Nanobody changes against a DnaJ C-terminal domain

The binder covers a surface built mostly of β-strands, where hydrophobic side chains lie among lysines and arginines, on a DnaJ chaperone C-terminal domain-containing protein from flowering plants. Every structure and outcome here is a computed view of the interface, not a laboratory measurement.

Target: MAAPIERNLPCSLEDLYKGTTKKMKISREVTDATGRPSTTEEILTIDIKSGWKKGTKITFPEKGNEQRGIIPSDLVFIIDEKPHSVFKRDGNDLVVTQKISLVEALTGYTAQITTLDGRNLTVPINSIISPSYEEVIKGEGMPIPKEPSRKGNLRVKFNIKFPSKLTSEQKAGIKRYLT

Starting nanobody: QVQLVESGGGLVQAGGSLRLSCAASGRDFVIETMGWFRQAPGKEREIVGAINWGDGSTYYADSVRGRVTISRDYAQNTVYLQMNSLKPEDTAVYYCAAIDISINGSSFSESNYSYWGQGTQVTVSS

Numbering is sequential along each chain, with no antibody scheme. Each step changes the best binder so far, called the template, and is compared with it.

Step 1. V30N/G54L/I101F/N104L. Binder Val30 and Ile101 pack around target Met24, Gly54 grazes Asn8, and Asn104 hydrogen-bonds to Glu29. With these changes, predicted affinity falls sharply. No reliable pose emerges. Disturbing both hydrophobic contacts may be responsible, though no change is isolated.

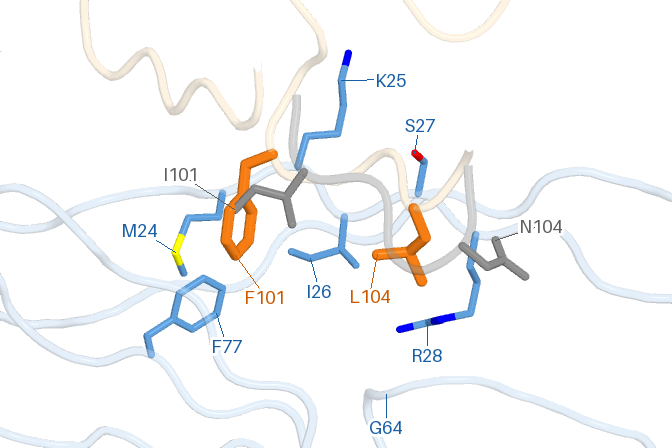
I101F/N104L laid onto the template's pose near target Met24, Ile26 and Phe77, with old side chains gray, new ones orange and target residues blue. These views use one predicted model apiece and draw its polar contacts as dashes; the text follows the consensus of the predictions, so the two can differ.

Step 2. V30P/E32D/S102Y/N104Q. Binder Val30 pairs backbones with target Lys23, Glu32 and Ser102 engage Arg7, and Asn104 meets Glu29. Afterwards, the binder shows a large predicted loss in affinity against the template. Its placement is uncertain. Proline lacks a backbone NH, which could upset the pairing.

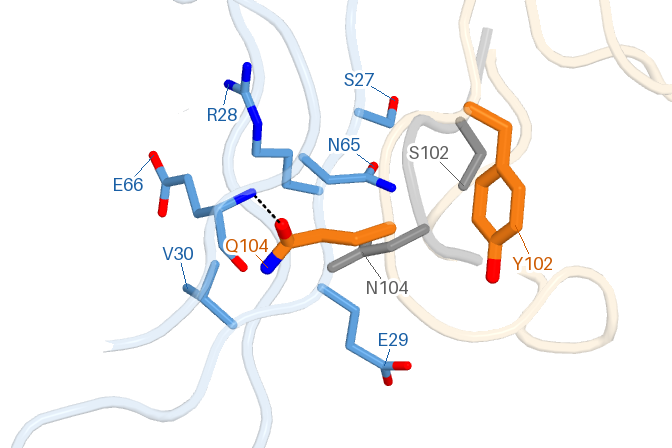
N104Q/S102Y near target Ser27, Arg28 and Glu29.

Step 3. E32D/G54S/D55S/D100G. Binder Glu32 forms a salt bridge with target Arg7, Gly54 and Asp55 brush Asn8, and Asp100 rests on Lys25. Predicted binding holds, and the template stays. The shorter Asp32 loses the bridge, but binder Ser114 and Tyr115 reach target Glu41 and Lys25, perhaps compensating.

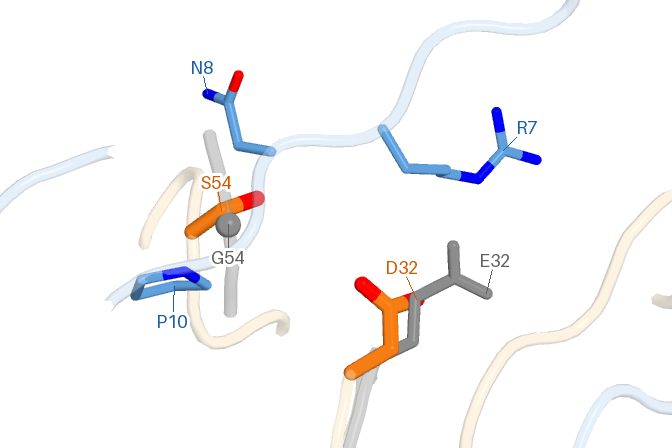
G54S/E32D near target Arg7, Asn8 and Pro10.

Step 4. S114D. Binder Ser114 has no steady target contact. With aspartate introduced, computed affinity drops steeply. The complex has no dependable pose, and the contacts do not explain why.

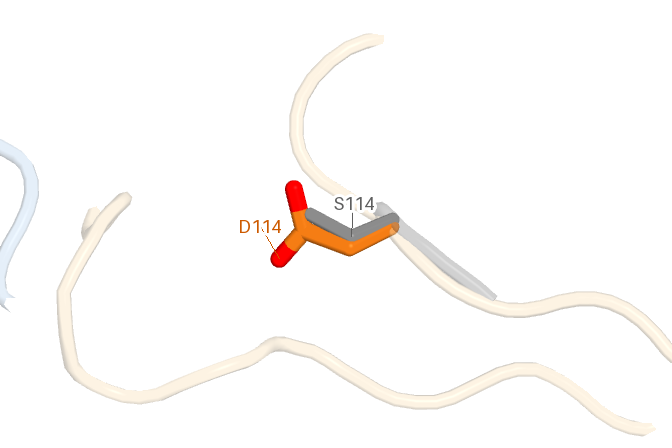
S114D laid onto the template's pose, with no target residue close enough to draw.

Step 5. S109R. Binder Ser109 makes no lasting contact. After the change, predicted affinity is about level with the template, which is kept. Arg109 forms a salt bridge with target Glu29, but binder Val30 loses its backbone bond to Lys23, so gain and loss may cancel.

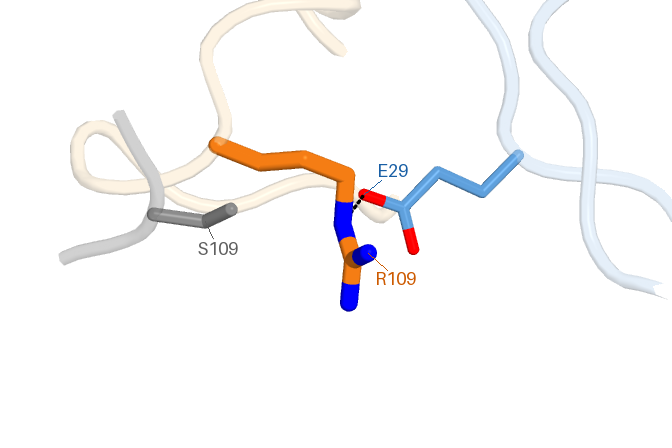
S109R beside target Glu29.

Step 6. V30P/E32D/I103V. Binder Val30 packs on target Leu9, Lys22 and Met24, Glu32 pairs with Arg7, and Ile103 nestles among Ile26, Arg28, Gly64, Asn65 and Leu75. Modelled binding worsens. The pose shifts, Pro30 disengages, Asp32 only skims Arg7, and Val103 misses Ile26 and Leu75. Lost hydrophobic packing is a likely cost.

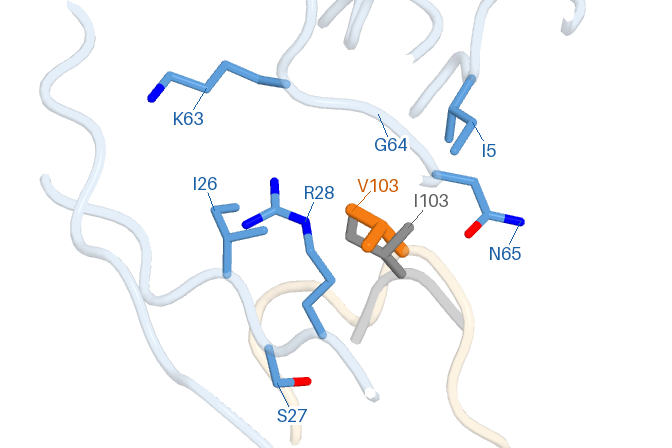
I103V near target Ile26, Arg28 and Gly64.

Step 7. F29L/I103L/N104T. Binder Phe29 lies across target Lys23, Lys25 and Ile43, Ile103 sits between Ile26 and Leu75, and Asn104 touches Glu29. With these introduced, expected affinity falls far. No trustworthy pose is found. Both leucines are hydrophobic, so side-chain shape may matter, although Thr104 could also contribute.

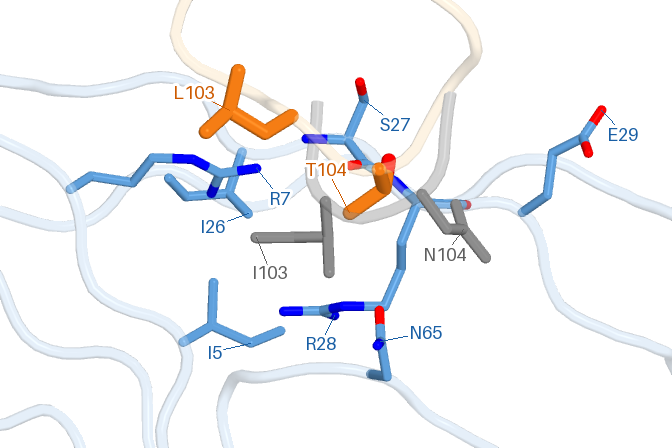
I103L/N104T laid onto the template's pose near target Ile26, Arg28 and Glu29.

Step 8. G54S/S57K. Binder Gly54 lightly touches target Asn8, Pro10 and Asp80, while Ser57 is out of contact. After these changes, the binder shows a predicted gain in affinity and becomes the template. Ser54 packs on Asn8, and Lys57 has no steady partner. Serine may fill a small gap, though it brings no net gain in the step 3 combination.

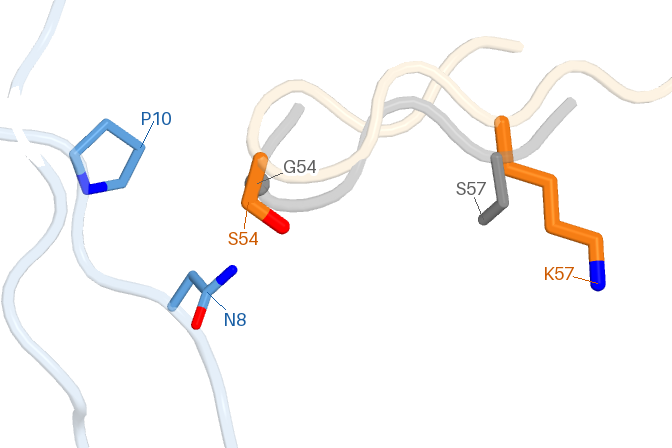
G54S/S57K near target Asn8 and Pro10.

Step 9. T33I/D100G/S102A/G105I. Binder Asp100 now forms a salt bridge with target Lys25, Ser102 bonds to Arg7 through the backbone, and Thr33 and Gly105 lack steady contacts. Predicted binding improves, and all four changes carry forward. Ile105 packs along target Ser27, Arg28 and Glu29, and binder Ile103 adds a backbone bond to Glu29. Ala102 keeps its bond, while Ile33 stays clear. The added packing and pairing plausibly outweigh the lost bridge, but no change is tested alone.

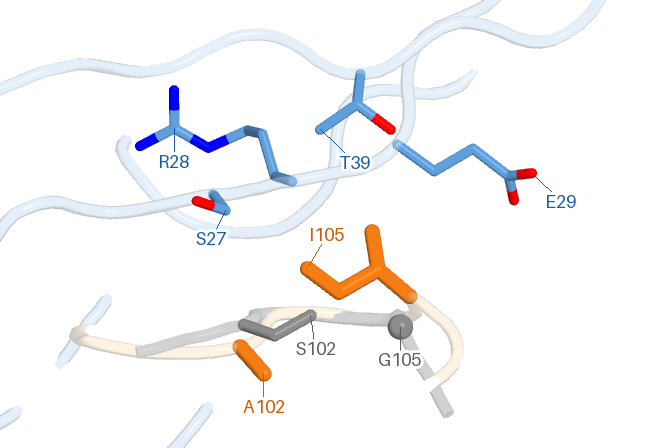
G105I/S102A near target Ser27, Arg28 and Glu29.

Step 10. I101W/I105Q/S114H. Binder Ile101 packs on target Met24, Ile26 and Phe77, Ile105 lines Ser27 to Glu29, and Ser114 now hydrogen-bonds to Glu41. With these changes, computed affinity falls sharply. Trp101 spreads to Ile5, Arg7 and Leu75, Gln105 moves to Arg7, and His114 meets Lys25 to Ser27. Binder Ile103 loses Ile26 and its Glu29 bond, suggesting that the extra bulk displaces a well-seated neighbor.

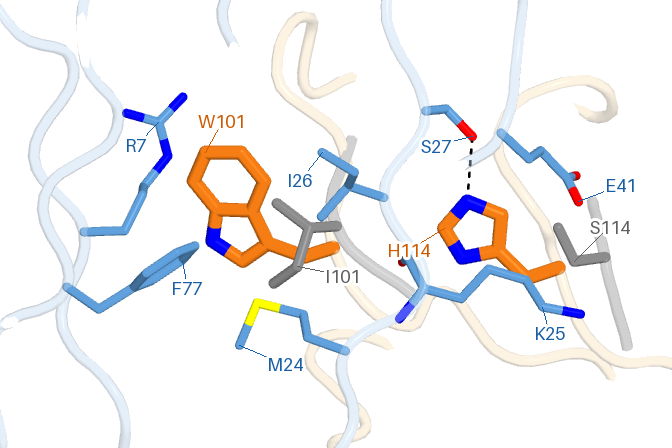
I101W/S114H near target Met24, Lys25, Ile26 and Phe77.

Step 11. I103F/S114L/Y115I. Binder Ile103 pairs with target Ser27 and Glu29 and packs on Ile26 and Leu75, Ser114 bonds to Glu41, and Tyr115 leans on Lys25. Afterwards, the binder shows a large predicted loss in affinity. The pose is unresolved. Phenylalanine may fit poorly in isoleucine's place, though the other changes could share the cost.

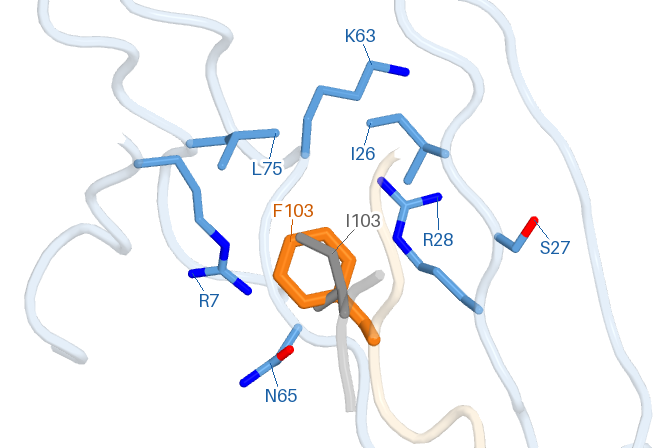
I103F near target Ile26, Arg28 and Leu75.

Step 12. E32D/K57S/A102S/E110P. Binder Glu32 and Ala102 engage target Arg7, while Lys57 and Glu110 have no steady partners. Modelled binding worsens greatly. Both Arg7 contacts survive, but binder Asp28 and Phe29 leave target Lys23, and Asp28 nears the like-charged Asp15. CDR1 seems to slip, for reasons the changed residues' contacts do not reveal.

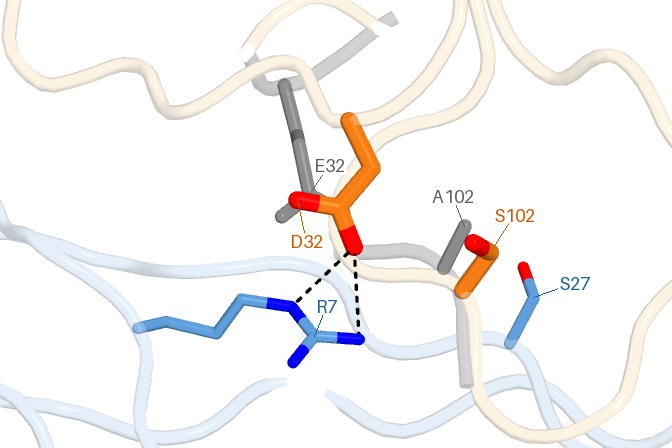
A102S/E32D near target Arg7 and Ser27.

Step 13. W53V. Binder Trp53 makes no steady contact. With valine introduced, predicted affinity rises, giving a new template. Val53 is also out of contact, but binder Tyr74 gains a hydrogen bond to target Asp80. The effect appears indirect, perhaps because a smaller side chain lets the nearby framework settle.

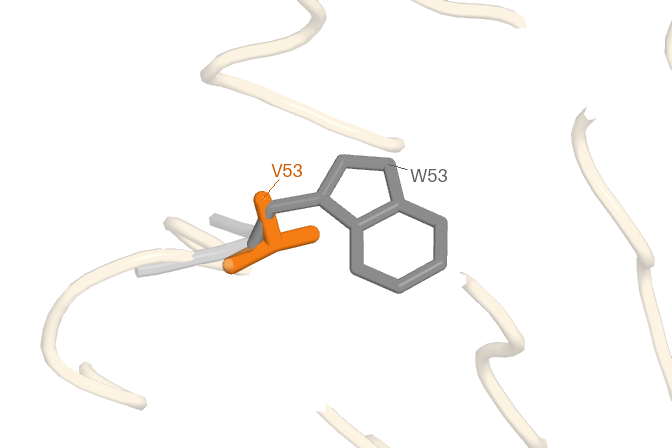
W53V, with no target residue close enough to draw.

Step 14. S54T/I99M/S114D. Binder Ser54 and Ile99 graze target Asn8 and Ser27 respectively, and Ser114 bonds to Glu41. After these changes, the binder shows a predicted gain in affinity, and all are kept. Thr54 packs on Pro10, Met99 makes no steady contact, and Asp114 forms a salt bridge with Lys25 despite nearby Glu41. The contrast with step 4 suggests context matters: with binder Asp100 gone, Lys25 may be free for another acidic partner.

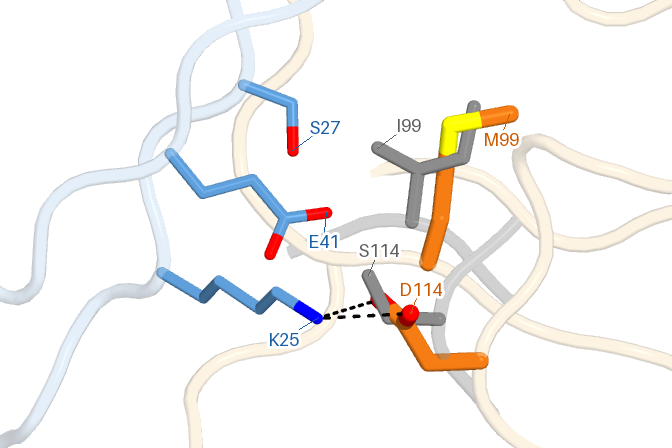
S114D/I99M near target Lys25, Ser27 and Glu41.

Step 15. D28S/N112G/D114M. Binder Asp28 brushes target Lys23, Asn112 brushes Thr39, and Asp114 bridges to Lys25. Predicted binding worsens. Ser28 pairs backbones with Lys23, Gly112 loses contact, and Met114 packs on Lys25 without a complementary charge. The missing bridge may contribute, as may binder Ile103 leaving Ile26 and Gly64.

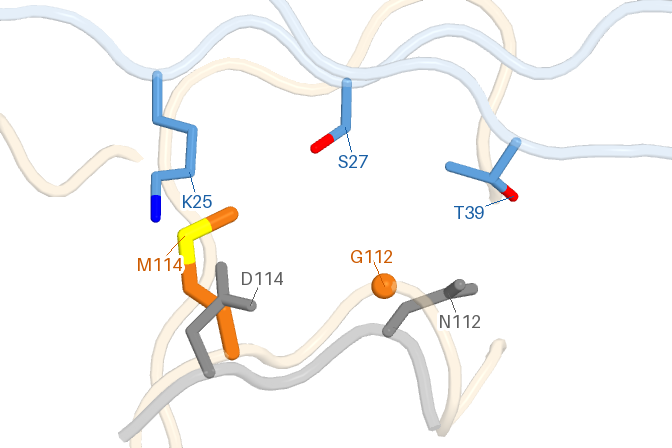
D114M/N112G near target Lys25, Ser27 and Thr39.

Step 16. F29Q/V30W/I103Q. Binder Phe29 covers target Lys23, Lys25 and Ile43, Val30 sits against Leu9 and Met24, and Ile103 packs among Ile5, Ile26 and Leu75. With these changes, expected affinity drops steeply. No credible pose remains. Polar glutamines probably suit these nonpolar contacts poorly, and tryptophan may crowd valine's site.

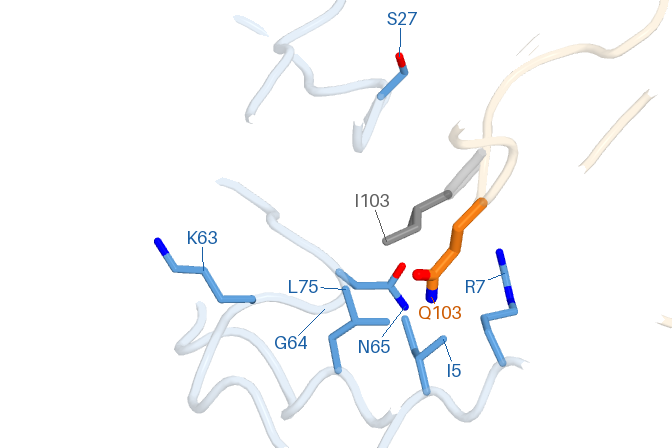
I103Q laid onto the template's pose near target Ile5, Asn65 and Leu75.

The best design comes from step 14 and carries T33I/W53V/G54T/S57K/I99M/D100G/S102A/G105I/S114D. Its interface is confidently modelled, and it is predicted to bind far better than the start.

Final nanobody: QVQLVESGGGLVQAGGSLRLSCAASGRDFVIEIMGWFRQAPGKEREIVGAINVTDGKTYYADSVRGRVTISRDYAQNTVYLQMNSLKPEDTAVYYCAAMGIAINISSFSESNYDYWGQGTQVTVSS

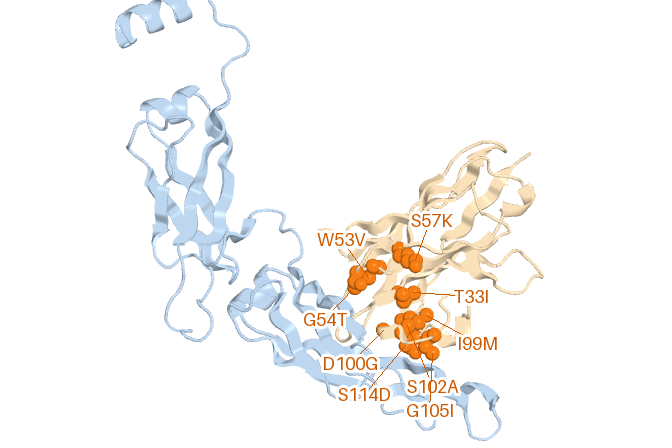
The whole final complex, with the target pale blue, the binder pale orange and side chains that differ from the start as orange spheres.

The predictions favor a binder that pairs backbones with the target strand from Lys23 to Glu29, through Val30 in CDR1 and Ile101 and Ile103 in CDR3. These β-branched hydrophobic residues cover target Leu9, Met24, Ile26, Leu75 and Phe77, flanked by the binder's aromatic Phe29 and aliphatic Ile105. Around them, the predictions favor acidic binder residues facing target bases: Glu32 at Arg7 and, in the later background, Asp114 at Lys25. Small side chains suit binder positions 53, 54 and 102, while framework Tyr74 and Asn77 hydrogen-bond to target Asp80 and Lys82.

The predictions argue against bulky, polar or proline replacements in the hydrophobic core. Every variant altering binder position 29, 30, 101 or 103 fares worse, though always alongside other changes. A new salt bridge appears to offer little if it costs backbone pairing.